Researcher: The target is a DUF4262 domain-containing protein from Cytophagales.

Target sequence: MQNRTHQELADNIQQHRWLVFNIMGDGDALPPFSYTVGLFGTFGHPEVVLSGLDHDVAHALLNEIGDDAARGIRRQEDVVYDDVLGGSPCLFKTVLPEHYEAYFGRALVFYQGTDFPVLQCVWPDAKMRFPGQGGYAFTTANQELLYQP

Starting minibinder: RVRSAEELAERVRRIFARYENLPDFYPFEDALLELARRGDPRVDRLLDNFDKVARAYLRHQERIERLFASGRVEWLEFDVEHGFFILVWPSGA

Modelled complex:
Amino acid sequence: MQNRTHQELADNIQQHRWLVFNIMGDGDALPPFSYTVGLFGTFGHPEVVLSGLDHDVAHALLNEIGDDAARGIRRQEDVVYDDVLGGSPCLFKTVLPEHYEAYFGRALVFYQGTDFPVLQCVWPDAKMRFPGQGGYAFTTANQELLYQP
Amino acid sequence: RVRSAEELAERVRRIFARYENLPDFYPFEDALLELARRGDPRVDRLLDNFDKVARAYLRHQERIERLFASGRVEWLEFDVEHGFFILVWPSGA
Repeated sequence: MQNRTHQELADNIQQHRWLVFNIMGDGDALPPFSYTVGLFGTFGHPEVVLSGLDHDVAHALLNEIGDDAARGIRRQEDVVYDDVLGGSPCLFKTVLPEHYEAYFGRALVFYQGTDFPVLQCVWPDAKMRFPGQGGYAFTTANQELLYQP
Repeated sequence: RVRSAEELAERVRRIFARYENLPDFYPFEDALLELARRGDPRVDRLLDNFDKVARAYLRHQERIERLFASGRVEWLEFDVEHGFFILVWPSGA
């Protein structure tokens, strides 16, 4: 089994405008995560990553963000959005480039380097607290925080 | 602890025998055997990652089969370099 080349990814992204890559967790320190490839090349919107959510849920949310990008709606860092997670607020954080090699290998292949922006869509706990707020119920084993070292 | 070329090759064969019933790994085994013959230390890391990917596939096998049968997954990839098992979905699916 062979991973797709740059040209094969480019052909798929031309056809679909973006793809969603879903990485299974390793059953240890790495939660499952999902990210887009194509939003930046197609619409000028940052790629988006979600960590720690079931892949069916992450896929639906990333496609909604992508559909919004196609309509010209741009998600911005540190703005709280009520219209993304369907009943919970979320916020977006700029992913640090130091995480690109470890997490976004398929985007590195498509963009042939690191010159693309990524936002993490950050989800809260059941009491609507975000990572870093006192009493936040989860750890990095539940949601990686790719906007910090 | 450095393994000899023979120890590396023996490990490659043993690990791939463990997963002989999984599809499409034959060309990857040959590539690792070639690295092992040169005594390349990357072989151990790549084998550890392959073991993780194969276990992830087996852990989720029924779900993966359902997703393909329903047409929701377009393809899958094994990123052995990072130890990632990847399901790829098209936009709007």

Modeller: All structures and effects of substitutions here are inferred from computed predictions, not measured.

Researcher: What does V88->S do in the binder's second strand?

Modeller: Predicted binding is essentially unchanged. Valine lies against target L19 and F21; serine keeps F21 and hydrogen-bonds to target R4, while binder W75 loses hydrophobic contacts. Polar gains may offset lost packing. The starting sequence remains the working design.

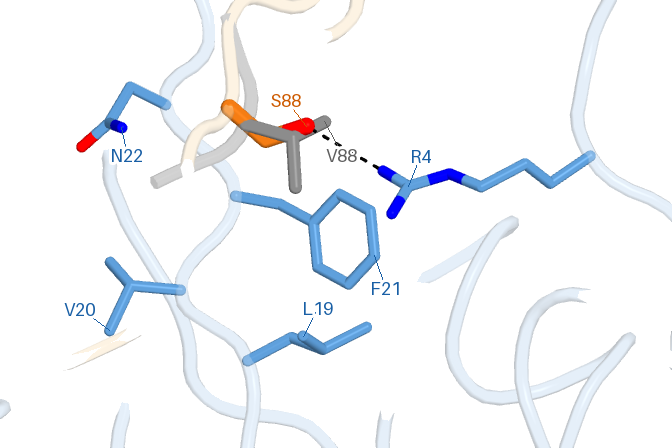
V88->S near target R4, L19 and F21, with the old side chain gray, the new one orange and target residues blue. The close-ups each come from a single predicted structure, whose polar contacts are dashed; the text follows the consensus of the predictions, so the two can differ.

Researcher: And H82->R, in the loop between the strands?

Modeller: Predicted binding is improved. Histidine touches target A102 and hydrogen-bonds to the backbone of target E101. Arginine keeps that bond and adds a salt bridge to E101, probably the source of the gain. This mutant becomes the working design.

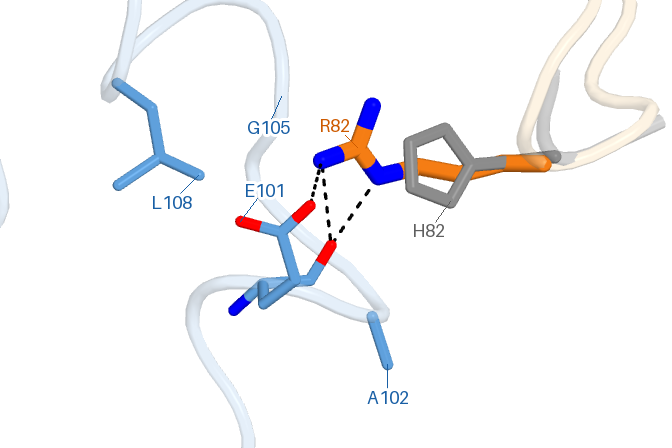
H82->R beside target E101 and A102.

Researcher: What about D79->F in the first strand?

Modeller: It is expected to reduce affinity sharply, so aspartate stays. D79 only grazes target N3, and the mutant cannot be placed reliably on the target, so contacts leave the loss unexplained.

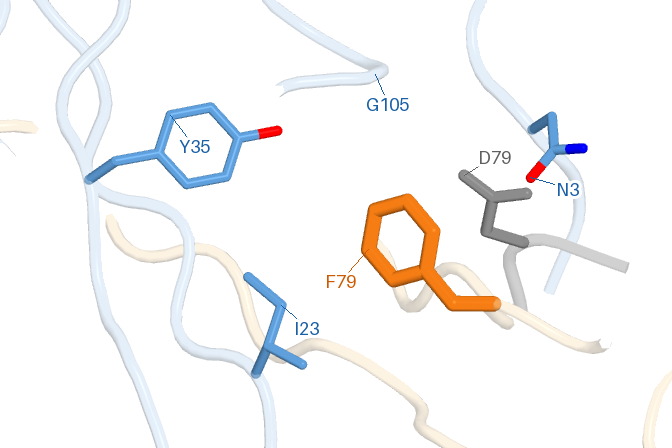
D79->F with target N3, I23, Y35 and G105.

Researcher: How does I64->Q + L87->I fare?

Modeller: Predicted binding is greatly reduced, and neither is kept. Binder I64, in the third helix, has no stable target contact, while L87 in the second strand pairs its backbone with target N22. The mutant has no dependable bound arrangement, and either substitution could be responsible.

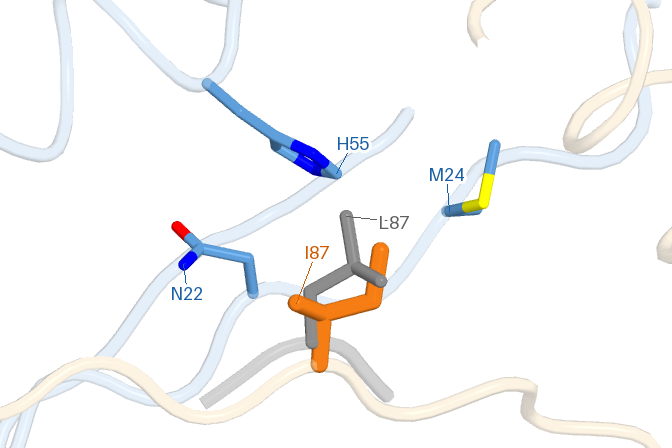
L87->I near target N22, M24 and H55.

Researcher: And K52->A + F85->Y?

Modeller: Expected affinity drops steeply, so the pair is discarded. Binder K52, in the third helix, forms a salt bridge with target D26, and second-strand F85 touches target M24 and pairs with its backbone. Losing the bridge might matter, but the mutant's placement is uncertain and the substitutions cannot be separated.

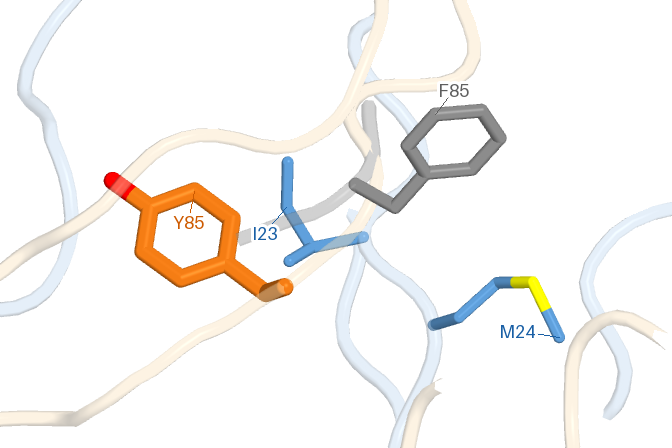
F85->Y beside target I23 and M24.

Researcher: What happens with F84->L in the second strand?

Modeller: Predicted binding is reduced. Phenylalanine nestles among target I23, L30, F33 and Y103, whereas leucine reaches only I23. The smaller side chain seems to underfill this hydrophobic patch, and F84 stays.

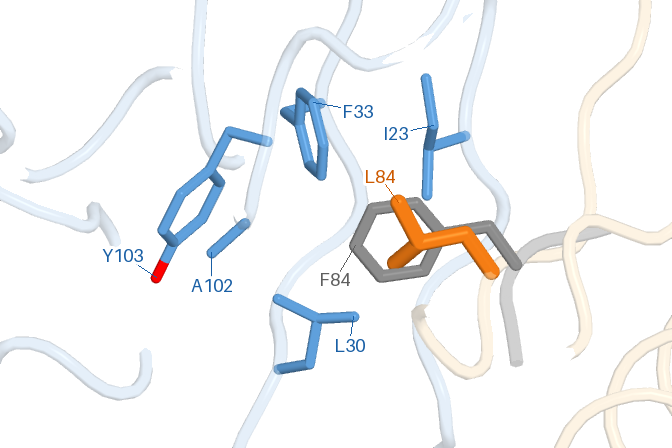
F84->L among target I23, L30, F33 and Y103.

Researcher: And E74->D in the first strand?

Modeller: Expected affinity is about the same, and E74 remains. Glutamate only brushes target N12 and H16, so the shorter aspartate probably gives up little by making no lasting contact.

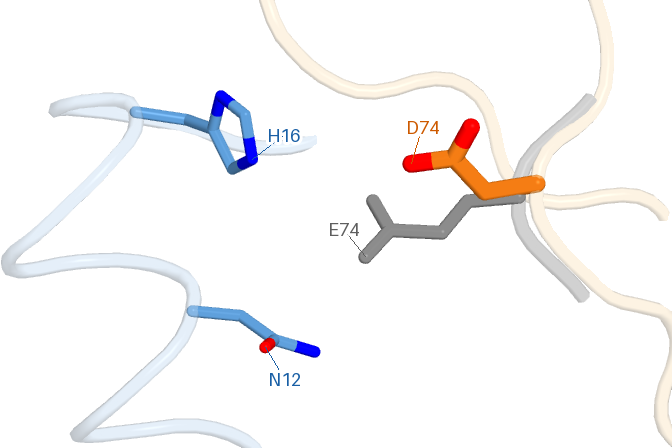
E74->D near target N12 and H16.

Researcher: What does L87->V do?

Modeller: It is expected to enhance affinity and joins the working design. Valine preserves the hydrogen bonds to target N22 and adds contact with target M24. In the binder's third helix, R55 gains salt bridges to target D26 and D28. Perhaps the compact valine lets that helix settle closer.

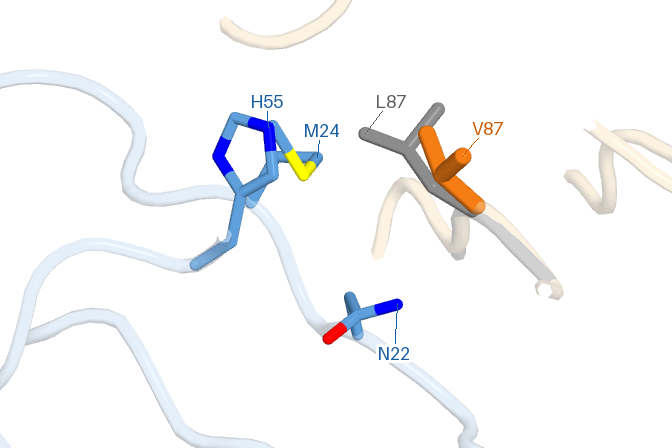
L87->V near target N22, M24 and H55.

Researcher: How about R63->E + W89->Y?

Modeller: Predicted binding is improved, and both carry forward. In the third helix, glutamate keeps arginine's hydrogen bond to target H55 but forfeits salt bridges to target D54 and D56, putting like charges close together. In the second strand, tyrosine retains backbone pairing with target V20 and contact with H59, trading target H55 and D56 for N22. These contacts don't readily explain the gain, and neither substitution can be credited alone.

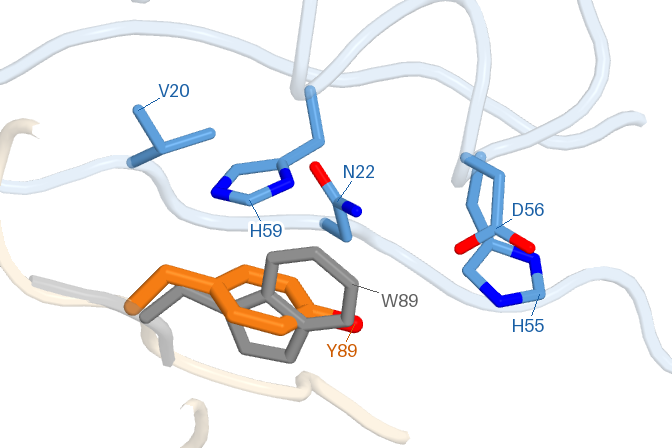
W89->Y with target V20, N22, H55, D56 and H59.

Researcher: And F84->R?

Modeller: Modelled affinity falls, so phenylalanine stays. Arginine still touches target I23 and F33 and hydrogen-bonds to the backbone of target A102, but loses target L30. That bond probably cannot repay placing a charge in hydrophobic surroundings.

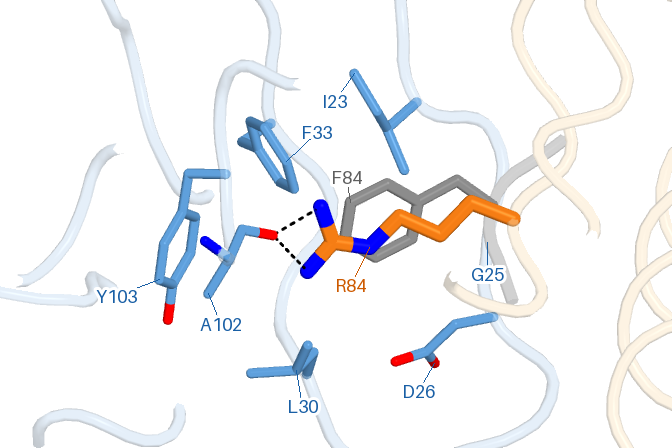
F84->R among target I23, L30, F33 and A102.

Researcher: What about D79->S?

Modeller: Predicted binding is greatly reduced, and D79 is retained. Neither residue consistently touches the target, but binder R82 loses its salt bridge to target E101, and the third helix loses contacts with target G25 and G27. Given the phenylalanine result too, aspartate may support the binder's own shape.

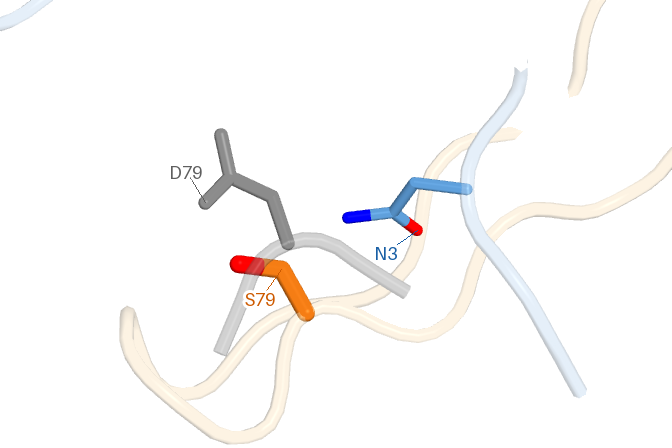
D79->S near target N3.

Researcher: How does F84->Y + A93->V compare?

Modeller: The pair is expected to reduce affinity and is dropped. Tyrosine keeps the hydrophobic contacts and adds a hydrogen bond to the backbone of target A102, while the binder's terminal residue loses its backbone bond to target H59. Burying a hydroxyl or disturbing the tail could each be costly.

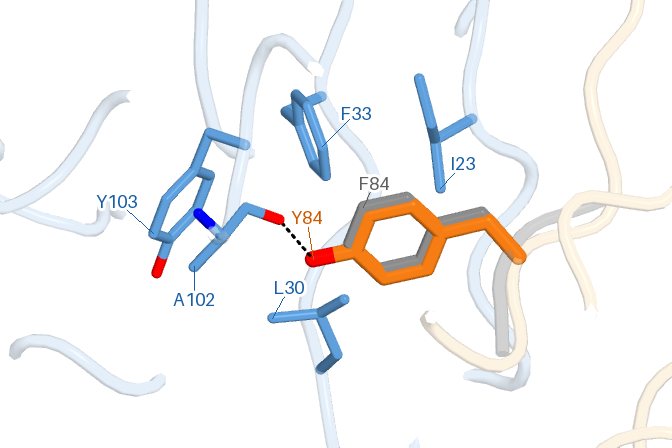
F84->Y among target I23, L30, F33 and A102.

Researcher: And R82->E?

Modeller: Predicted binding is reduced, so arginine remains. Its salt bridge and hydrogen bond to target E101 give way to a glancing contact. Together with the histidine comparison, this suggests that a positive charge suits the spot.

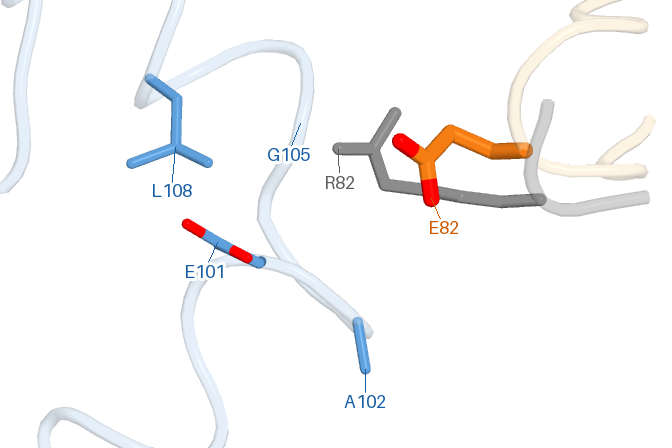
R82->E beside target E101 and A102.

Researcher: What does F78->V do in the first strand?

Modeller: Expected affinity rises, and valine enters the working design. Phenylalanine only skims target N3; valine makes a backbone hydrogen bond to it and rests against target M1. Binder D24, F25 and F85 also gain contact with M1, suggesting that the smaller side chain makes room for the target's N-terminus.

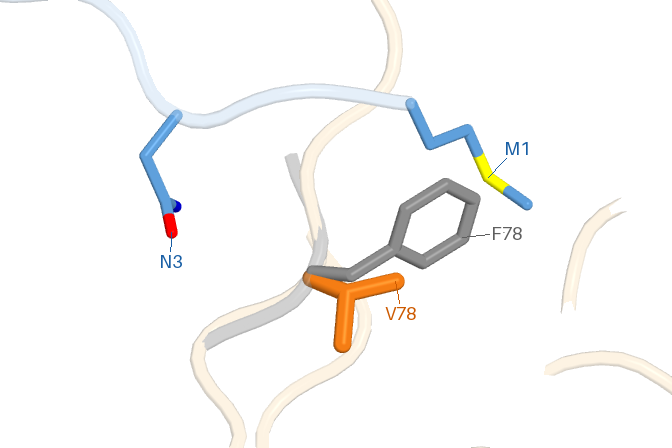
F78->V beside target M1 and N3.

Researcher: And E74->L + S91->Q?

Modeller: This mutant has reduced predicted binding and is set aside. In the working design, E74 now hydrogen-bonds to target N12 and H16, which leucine's side chain cannot do. In the binder's tail, glutamine still touches target W18 but loses serine's bonds to the backbones of target H16 and W18. Either loss could matter.

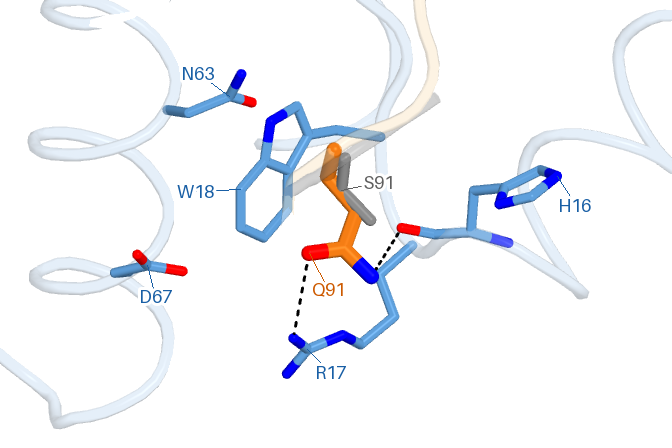
S91->Q near target H16, W18 and N63.

Researcher: What about V80->L + F85->Y?

Modeller: Predicted binding is improved, and both are adopted. Binder loop position 80 has no stable target contact either way, while position 85 keeps backbone pairing with target M24 and loses target M1. Elsewhere, binder F84 regains target Y103 and binder G92 bonds to target N63. The cause is unclear, but tyrosine's acceptability here casts suspicion on K52->A in the earlier pair.

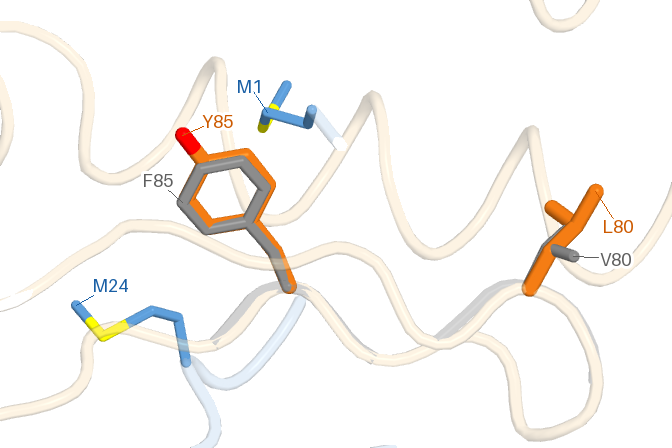
V80->L + F85->Y with target M1 and M24.

Researcher: How does S91->G fare?

Modeller: Predicted binding is practically unchanged, so serine stays. Glycine loses the bond to target H16 and the packing against target W18 but preserves backbone pairing with W18, which may be the more important interaction.

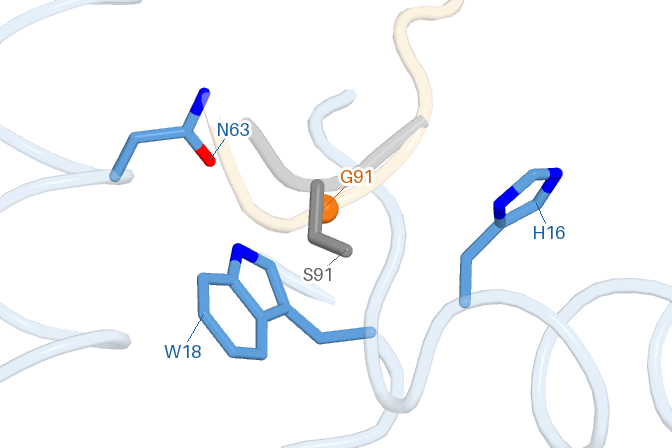
S91->G near target H16, W18 and N63.

Researcher: And R45->E + S91->G?

Modeller: Expected affinity hardly moves, and neither is kept. Binder position 45, in the third helix, makes no persistent target contact with either charge, and glycine again retains only the backbone pairing with target W18.

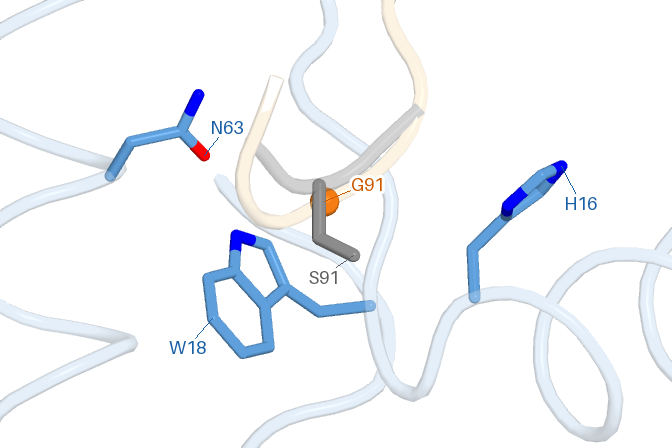
S91->G from the paired mutant, with target H16, W18 and N63.

Researcher: Which design is best overall?

Modeller: The one carrying R63->E + F78->V + V80->L + H82->R + F85->Y + L87->V + W89->Y. Its predicted binding is greatly improved over the start, and its interface is modelled with confidence.

Final sequence: RVRSAEELAERVRRIFARYENLPDFYPFEDALLELARRGDPRVDRLLDNFDKVARAYLRHQEEIERLFASGRVEWLEVDLERGFYIVVYPSGA

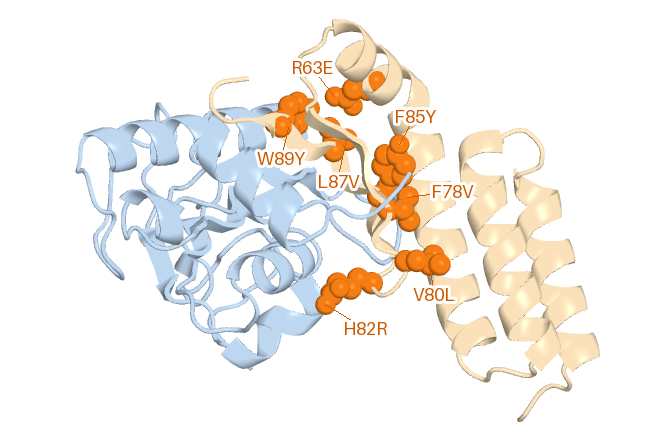
The final complex, with the target pale blue, the binder pale orange and side chains that differ from the start as orange spheres.

Researcher: What does this target want from a binder?

Modeller: The predictions favor a strand and tail whose backbone at positions 85, 87, 89 and 91 pairs with target M24, N22, V20 and W18. Hydrophobic side chains accompany it: binder W75, I86 and V88 gather around target F21, and binder F84 fills the patch at target I23, L30 and F33. They also favor compact valines at binder positions 78 and 87, and arginine at 82 facing target E101. Binder E63, L80, Y85 and Y89 are supported only as members of pairs.

For predicted affinity, avoid leucine or arginine at binder position 84, a negative charge at 82, and replacing D79, which appears important despite scarcely meeting the target.